# A nanobody on the molybdopterin synthase sulfur carrier subunit

The surface this nanobody covers combines a helical patch of aromatic residues, a second helix bearing several charges, and neighboring loops. It belongs to the molybdopterin synthase sulfur carrier subunit from Ovalentaria.

Target sequence: MCGSLGVRGAAPDERSVWWFFMTAQVLVLYFAKSAELTGRKEEELPDVPTPISSGDLWRLLLRRHPRLSALQHHVVLAVRQQYVAVGDQVVTLADGDEVAVVPPLSGG

Starting nanobody: QLQLVESGGGLVQAGGSLRLSCTASGSTIRMGWFRQGPGKEREFVAYISTYGGPTYYADSVKGRFTISRDNAKNTLYLQMNSLKSEDTAVYYCAAITVFEPPRPVWGKGTRVTVSS

Predicted starting complex, target first:
Amino acid sequence: MCGSLGVRGAAPDERSVWWFFMTAQVLVLYFAKSAELTGRKEEELPDVPTPISSGDLWRLLLRRHPRLSALQHHVVLAVRQQYVAVGDQVVTLADGDEVAVVPPLSGG
Amino acid sequence: QLQLVESGGGLVQAGGSLRLSCTASGSTIRMGWFRQGPGKEREFVAYISTYGGPTYYADSVKGRFTISRDNAKNTLYLQMNSLKSEDTAVYYCAAITVFEPPRPVWGKGTRVTVSS
Repeated sequence: MCGSLGVRGAAPDERSVWWFFMTAQVLVLYFAKSAELTGRKEEELPDVPTPISSGDLWRLLLRRHPRLSALQHHVVLAVRQQYVAVGDQVVTLADGDEVAVVPPLSGG
Repeated sequence: QLQLVESGGGLVQAGGSLRLSCTASGSTIRMGWFRQGPGKEREFVAYISTYGGPTYYADSVKGRFTISRDNAKNTLYLQMNSLKSEDTAVYYCAAITVFEPPRPVWGKGTRVTVSS
């Protein structure tokens, strides 16, 4: 099972069967309230589908950590240290990419 | 496990239309349509992002086929217009889930035959 490793290294034809099943290993970083809600500061996810919308990426994290729903509509993701609003933005992930969950820093 | 059930295939004359459906038994994060013509490898037809993102189509079907999804019913659709004999194939629904390692899940297929 060489998922993302078996498909990395070349830009795939987005219309191929192979492209539909591409995955990447990502490191998810949880900051502030998201670390409290998940009980961890980081987590390695071995087979994240790519490309993926930021909304679907958020849904994947929610299924893994249902308590993150408390941050719904208030969180921003960061992919490779670039902020991505949760929605229909499409991101392409590679093995070793970092995905950060960045909740709001509103006064408490 | 996730199951996909296609329907809507049949015999149709060239120039005609069919609507294919695929109902998923659970949550998905990506769904699409593929097809396999006689003596050919399975090829991509259309894909739609679950979260309301863009649609993608193979060049051979652009402008004739429309993919859509009803998230409340966990159902994927393919509206096929202006059908050609080259569209004759078994059409497969495909999906990816978040459970387990993400794995391709295929339906059993629905046959579409376009007669001239």

All structures and binding effects here come from computation rather than measurement. Numbering is sequential along each chain, not by an antibody scheme. Every change is in the binder, and each mutant is compared with the baseline, the best design so far.

## CDR2 and the target's loops

Problem: What does Y51K/P54F, in the CDR2 loop, do to the starting design?

Solution: Predicted binding is reduced. Binder Y51 lay against target G55, D56 and G87, and binder P54 against target V90. The mutant cannot be placed reliably, and neither change can be blamed alone.

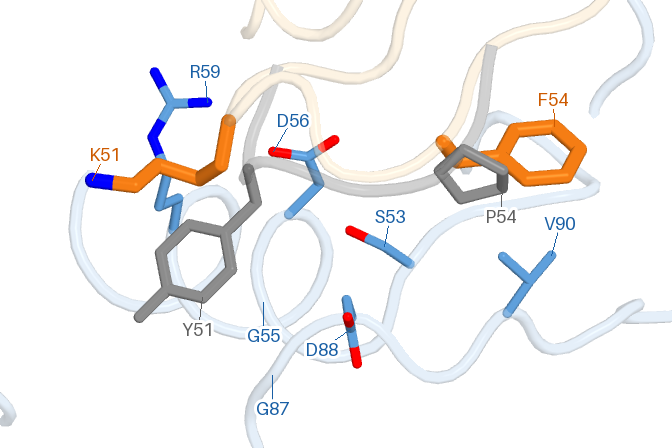
Y51K/P54F laid onto the earlier pose near target G55, D56, G87 and V90, with old side chains gray, new ones orange and target residues blue. Here and below, any dashes link polar atoms that lie close in one sampled model; the text counts only contacts that most of the models share.

Problem: How does S49L/G52S fare in the same region?

Solution: It is a better predicted binder and becomes the baseline. Both original residues only grazed the target. Now L49 meets target W19 and P51, and S52 hydrogen-bonds to target D88, while binder E100 gains a salt bridge to target R64. Added nonpolar contact and polar pairing may both contribute.

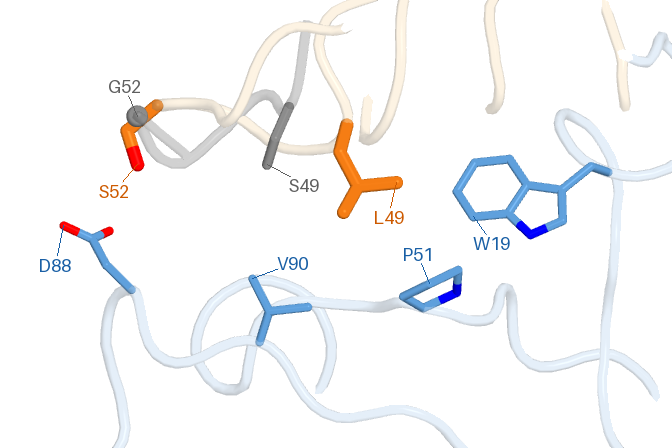
S49L/G52S near target W19, P51 and D88, with the old binder laid onto the new pose.

Problem: What if L49M makes that leucine a methionine?

Solution: Predicted binding is essentially unchanged, so leucine stays. Methionine keeps target P51 and trades target W19 for V90, apparently an even exchange of nonpolar partners.

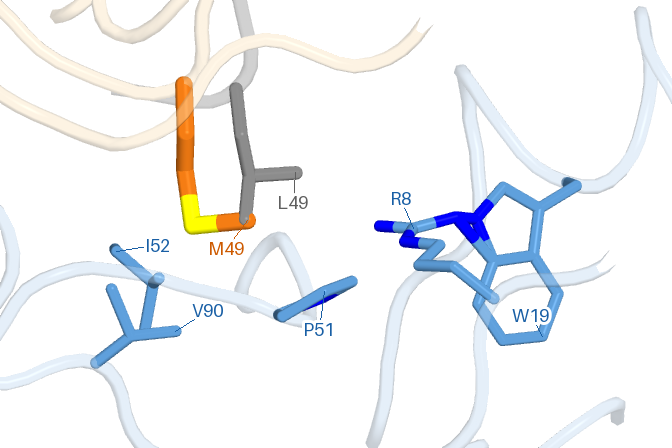
L49M with target W19, P51 and V90.

## CDR1 and the face over the aromatic helix

Problem: What follows from T28E/R30Y in CDR1?

Solution: The pair is predicted to diminish binding. Position 28 skims target R59 either way. Binder R30 hydrogen-bonded to the backbone of target F20 and P51; tyrosine keeps only the P51 bond, and the pose shifts. Its new packing on target F21, P49 and P51 may be insufficient compensation.

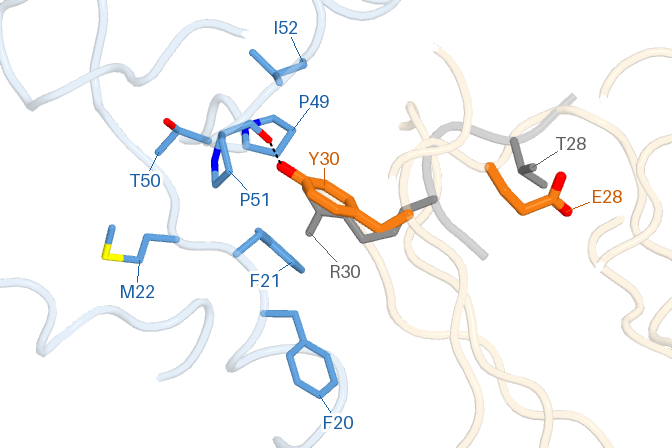
T28E/R30Y with target F20, F21, P49 and P51.

Problem: Does A95S, at the base of CDR3, matter?

Solution: It is predicted to be harmless but no improvement, and is not kept. Either small side chain only brushes target F20 and F21, and contacts gained and lost elsewhere seem to balance.

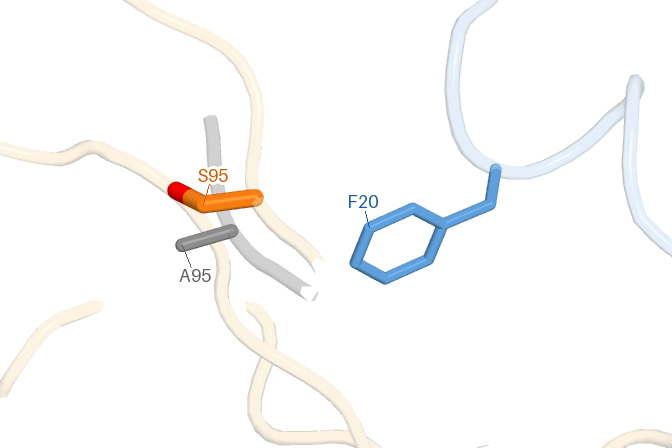
A95S beside target F20.

Problem: Y47F removes a hydroxyl just before CDR2. What happens?

Solution: Predicted binding is improved, giving a new baseline. The ring stays on target W19 and F20, although a hydrogen bond to the backbone of target E14 disappears. The pose shifts, bringing binder F34 onto target F21 and binder F44 onto target V17. Releasing that bond may let the aromatic face settle better.

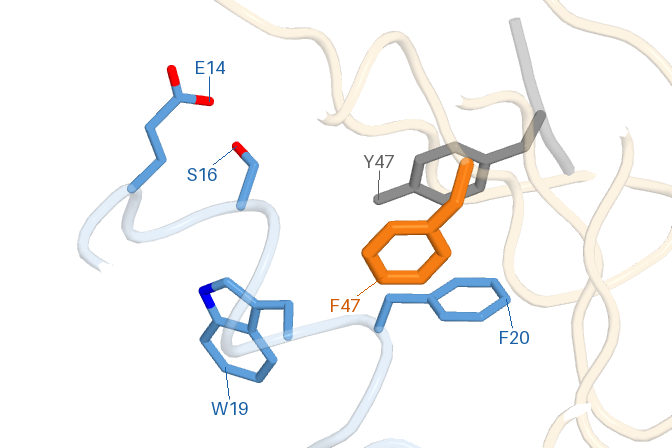
Y47F with target E14, W19 and F20.

Problem: S27T adds a methyl group in CDR1. With what effect?

Solution: The mutant is a poorer predicted binder. Serine hydrogen-bonded to target R59, which threonine hardly reaches, and binder V98 also loses that arginine as the pose moves. Branching may disturb the bond's geometry.

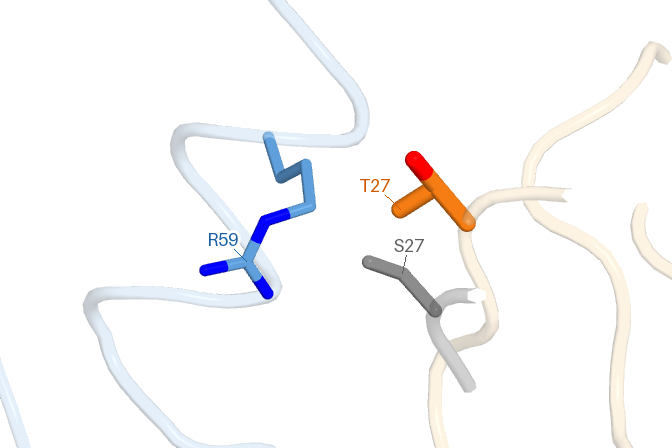
S27T beside target R59.

Problem: What about F47M/P54Y, on either side of the CDR2 turn?

Solution: Together they are predicted to be harmful. M47 still touches target W19 and F20, and Y54 reaches target V90, but the pose shifts and binder F34 and F44 lose their recently gained contacts. A ring at 47 may support that arrangement, though neither change is tested alone.

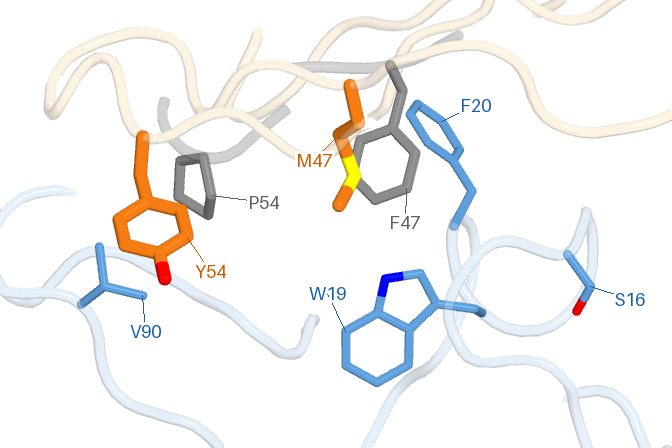
F47M/P54Y with target W19, F20 and V90.

Problem: How does R30Y behave by itself on this baseline?

Solution: Predicted binding is sharply reduced. Arginine hydrogen-bonded to the backbone of target W19, F20 and P51, and the mutant has no dependable pose. A single hydroxyl probably cannot bridge helix and loop as the multiple donors of a guanidinium group can.

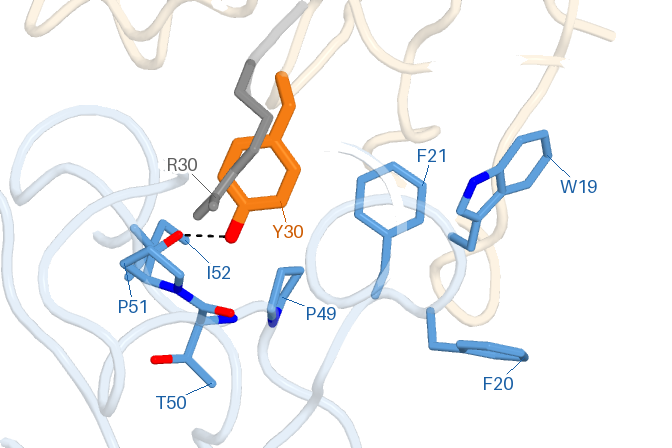
R30Y with target W19, F20 and P51.

Problem: What does P104I do late in CDR3?

Solution: It is predicted to diminish binding. Proline rested on target F21. Isoleucine touches target F20 as well, but binder I96 loses its contact with F21, suggesting that the new side chain displaces a neighbor or that proline shaped the loop.

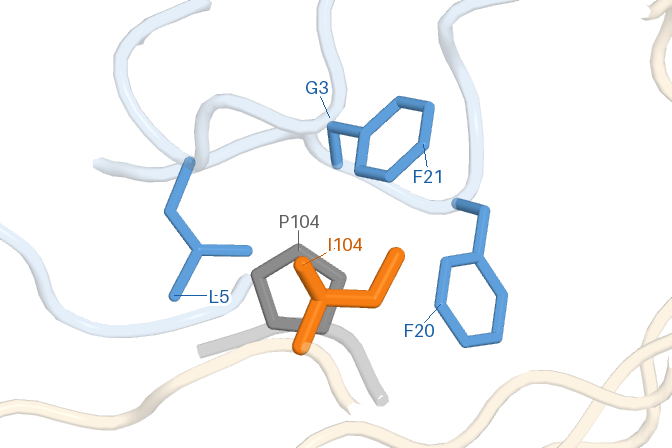
P104I with target F20 and F21.

Problem: R30M puts a long, flexible, uncharged side chain in CDR1. How does it compare?

Solution: This is a far poorer predicted binder, with no reliable placement. Methionine's side chain cannot donate arginine's hydrogen bonds to the target backbone, so length alone appears insufficient.

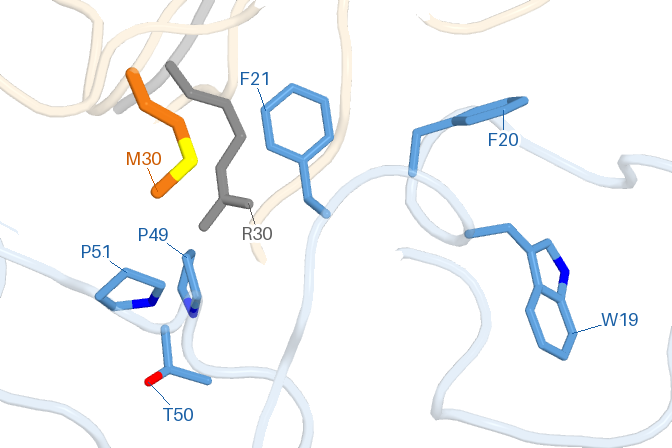
R30M with target W19, F20 and P51.

## Around the charged helix

Problem: What comes of T28N in CDR1?

Solution: Predicted binding stays about level, and threonine remains. It only skirted target D56 and R59, whereas N28 makes a backbone hydrogen bond to that arginine, evidently of little net value.

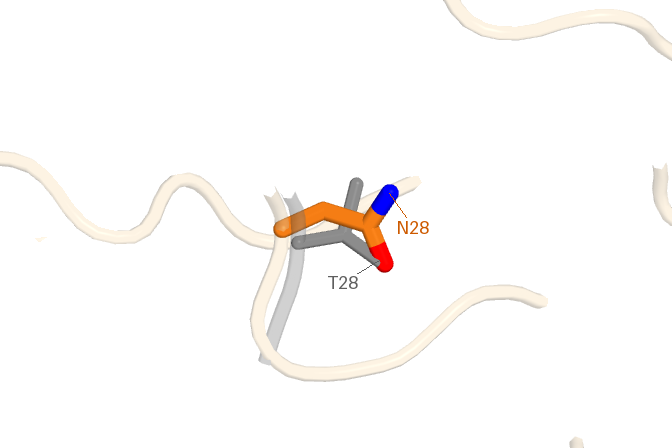
T28N, with no target residue close enough to draw.

Problem: How does a ring fare in CDR2, with L49F?

Solution: Predicted binding is reduced. Leucine touched target P51 and V90, and phenylalanine adds target I52 and S53. However, the pose shifts and binder I29, F34 and F44 each lose contact. The larger group may gain locally at the wider interface's expense.

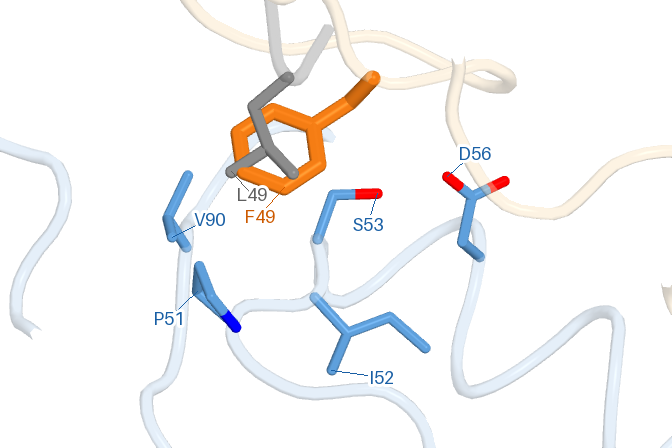
L49F with target P51, I52, S53 and V90.

Problem: And a negative charge in CDR1, with T28D?

Solution: The change is predicted to be harmful. Threonine was marginally in touch with target D56 and R59, while aspartate finds no steady partner. Since asparagine was tolerated, the charge may be responsible, perhaps through repulsion by target D56.

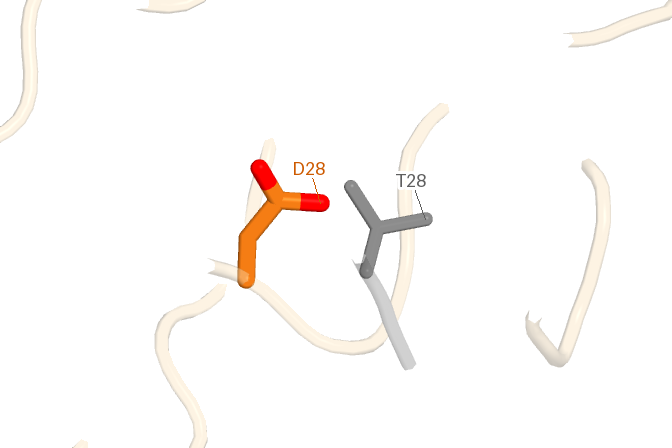
T28D, with no target residue within drawing range.

Problem: V98L/E100D lengthens one CDR3 side chain and shortens another. What results?

Solution: The pair is predicted to boost binding and is carried forward. Valine touched target R59, and leucine also reaches target L60. D100 preserves glutamate's salt bridge to target R64 while nestling against both R63 and R64. The loop seems to fit this helix more closely, though the credit cannot be divided.

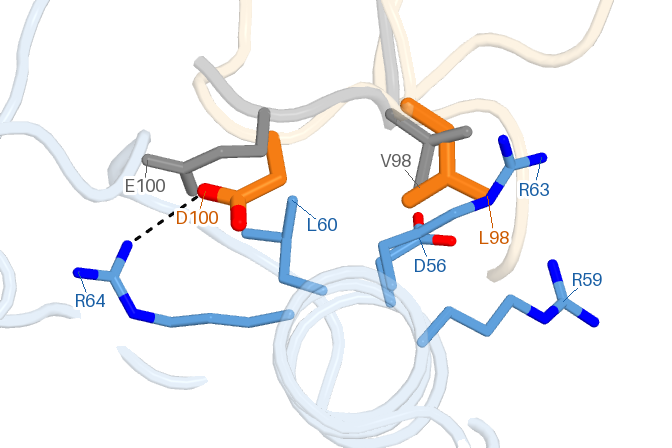
V98L/E100D with target R59, L60, R63 and R64.

Problem: Staying in CDR3, what does D100S/P102Y do?

Solution: Predicted binding is greatly reduced. Serine has no lasting contact, so the salt bridge to target R64 is gone. Tyrosine touches target D47 in place of proline's partners, target P49 and L60. Either loss could loosen the loop's hold.

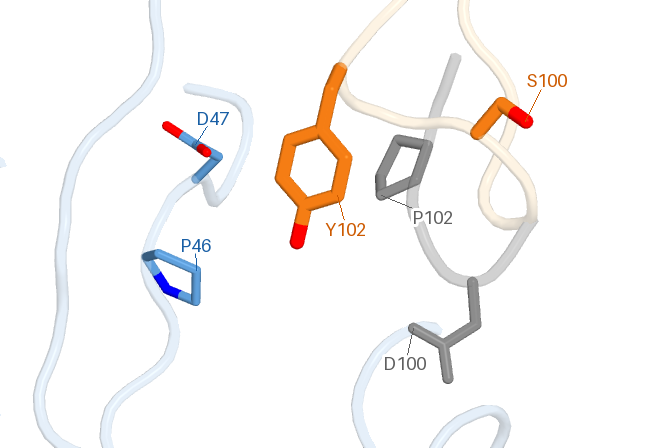
D100S/P102Y near target P46 and D47, with the old binder laid onto the new pose.

## CDR2 and the neighboring strand

Problem: What if L49M is combined with G32L, on the strand after CDR1?

Solution: G32L/L49M is a much poorer predicted binder. Glycine scarcely met target F20, whereas L32 presses on target W19 and F20. M49 keeps target V90 and adds P51, while binder Y56 loses target W19. Because L49M was neutral on an earlier baseline, crowding at 32 is the likelier cause, though unproven.

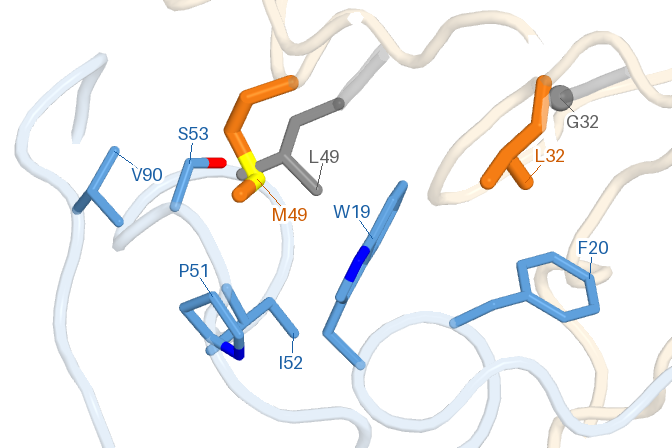
G32L/L49M with target W19, F20, P51 and V90.

Problem: How does P54K fare in CDR2?

Solution: It is predicted to be helpful and is kept. Lysine lies against target V90, as proline did, while binder S52 gains hydrogen bonds to target S53 and binder Y56 reaches target P51. No salt bridge appears, so the benefit may come from a freer backbone.

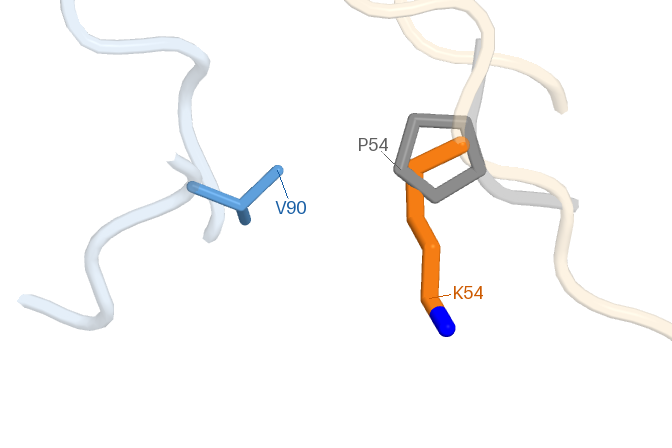
P54K beside target V90.

## The whole interface

The best design carries Y47F/S49L/G52S/P54K/V98L/E100D. It is a far better predicted binder than the start, with a confidently modelled interface.

Final sequence: QLQLVESGGGLVQAGGSLRLSCTASGSTIRMGWFRQGPGKEREFVAFILTYSGKTYYADSVKGRFTISRDNAKNTLYLQMNSLKSEDTAVYYCAAITLFDPPRPVWGKGTRVTVSS

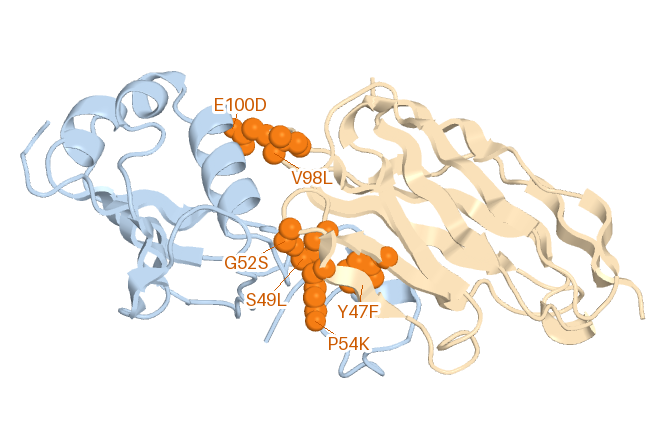
The final complex, with the target pale blue, the binder pale orange and side chains that differ from the start as orange spheres.

The predictions favor a nonpolar face over target W19, F20 and F21, supplied by binder F34, F44, F47, Y56, I96, P104 and W106. They strongly favor arginine at binder position 30, bonded to the backbone of target F20 and P51. Along the charged helix, they favor leucine at 98 and proline at 102 against target L60, with an acid at 100 facing target R64. In CDR2, the preferred combination is leucine or methionine at 49, tyrosine at 51, serine at 52 and lysine at 54.

On the binder, the predictions argue against tyrosine or methionine at 30, threonine at 27, aspartate at 28, phenylalanine at 49 and isoleucine at 104. Paired changes also caution against bulk at 32 and against giving up D100 and P102 together. A larger side chain that touches more of the target often fares worse when its neighbors lose their own contacts.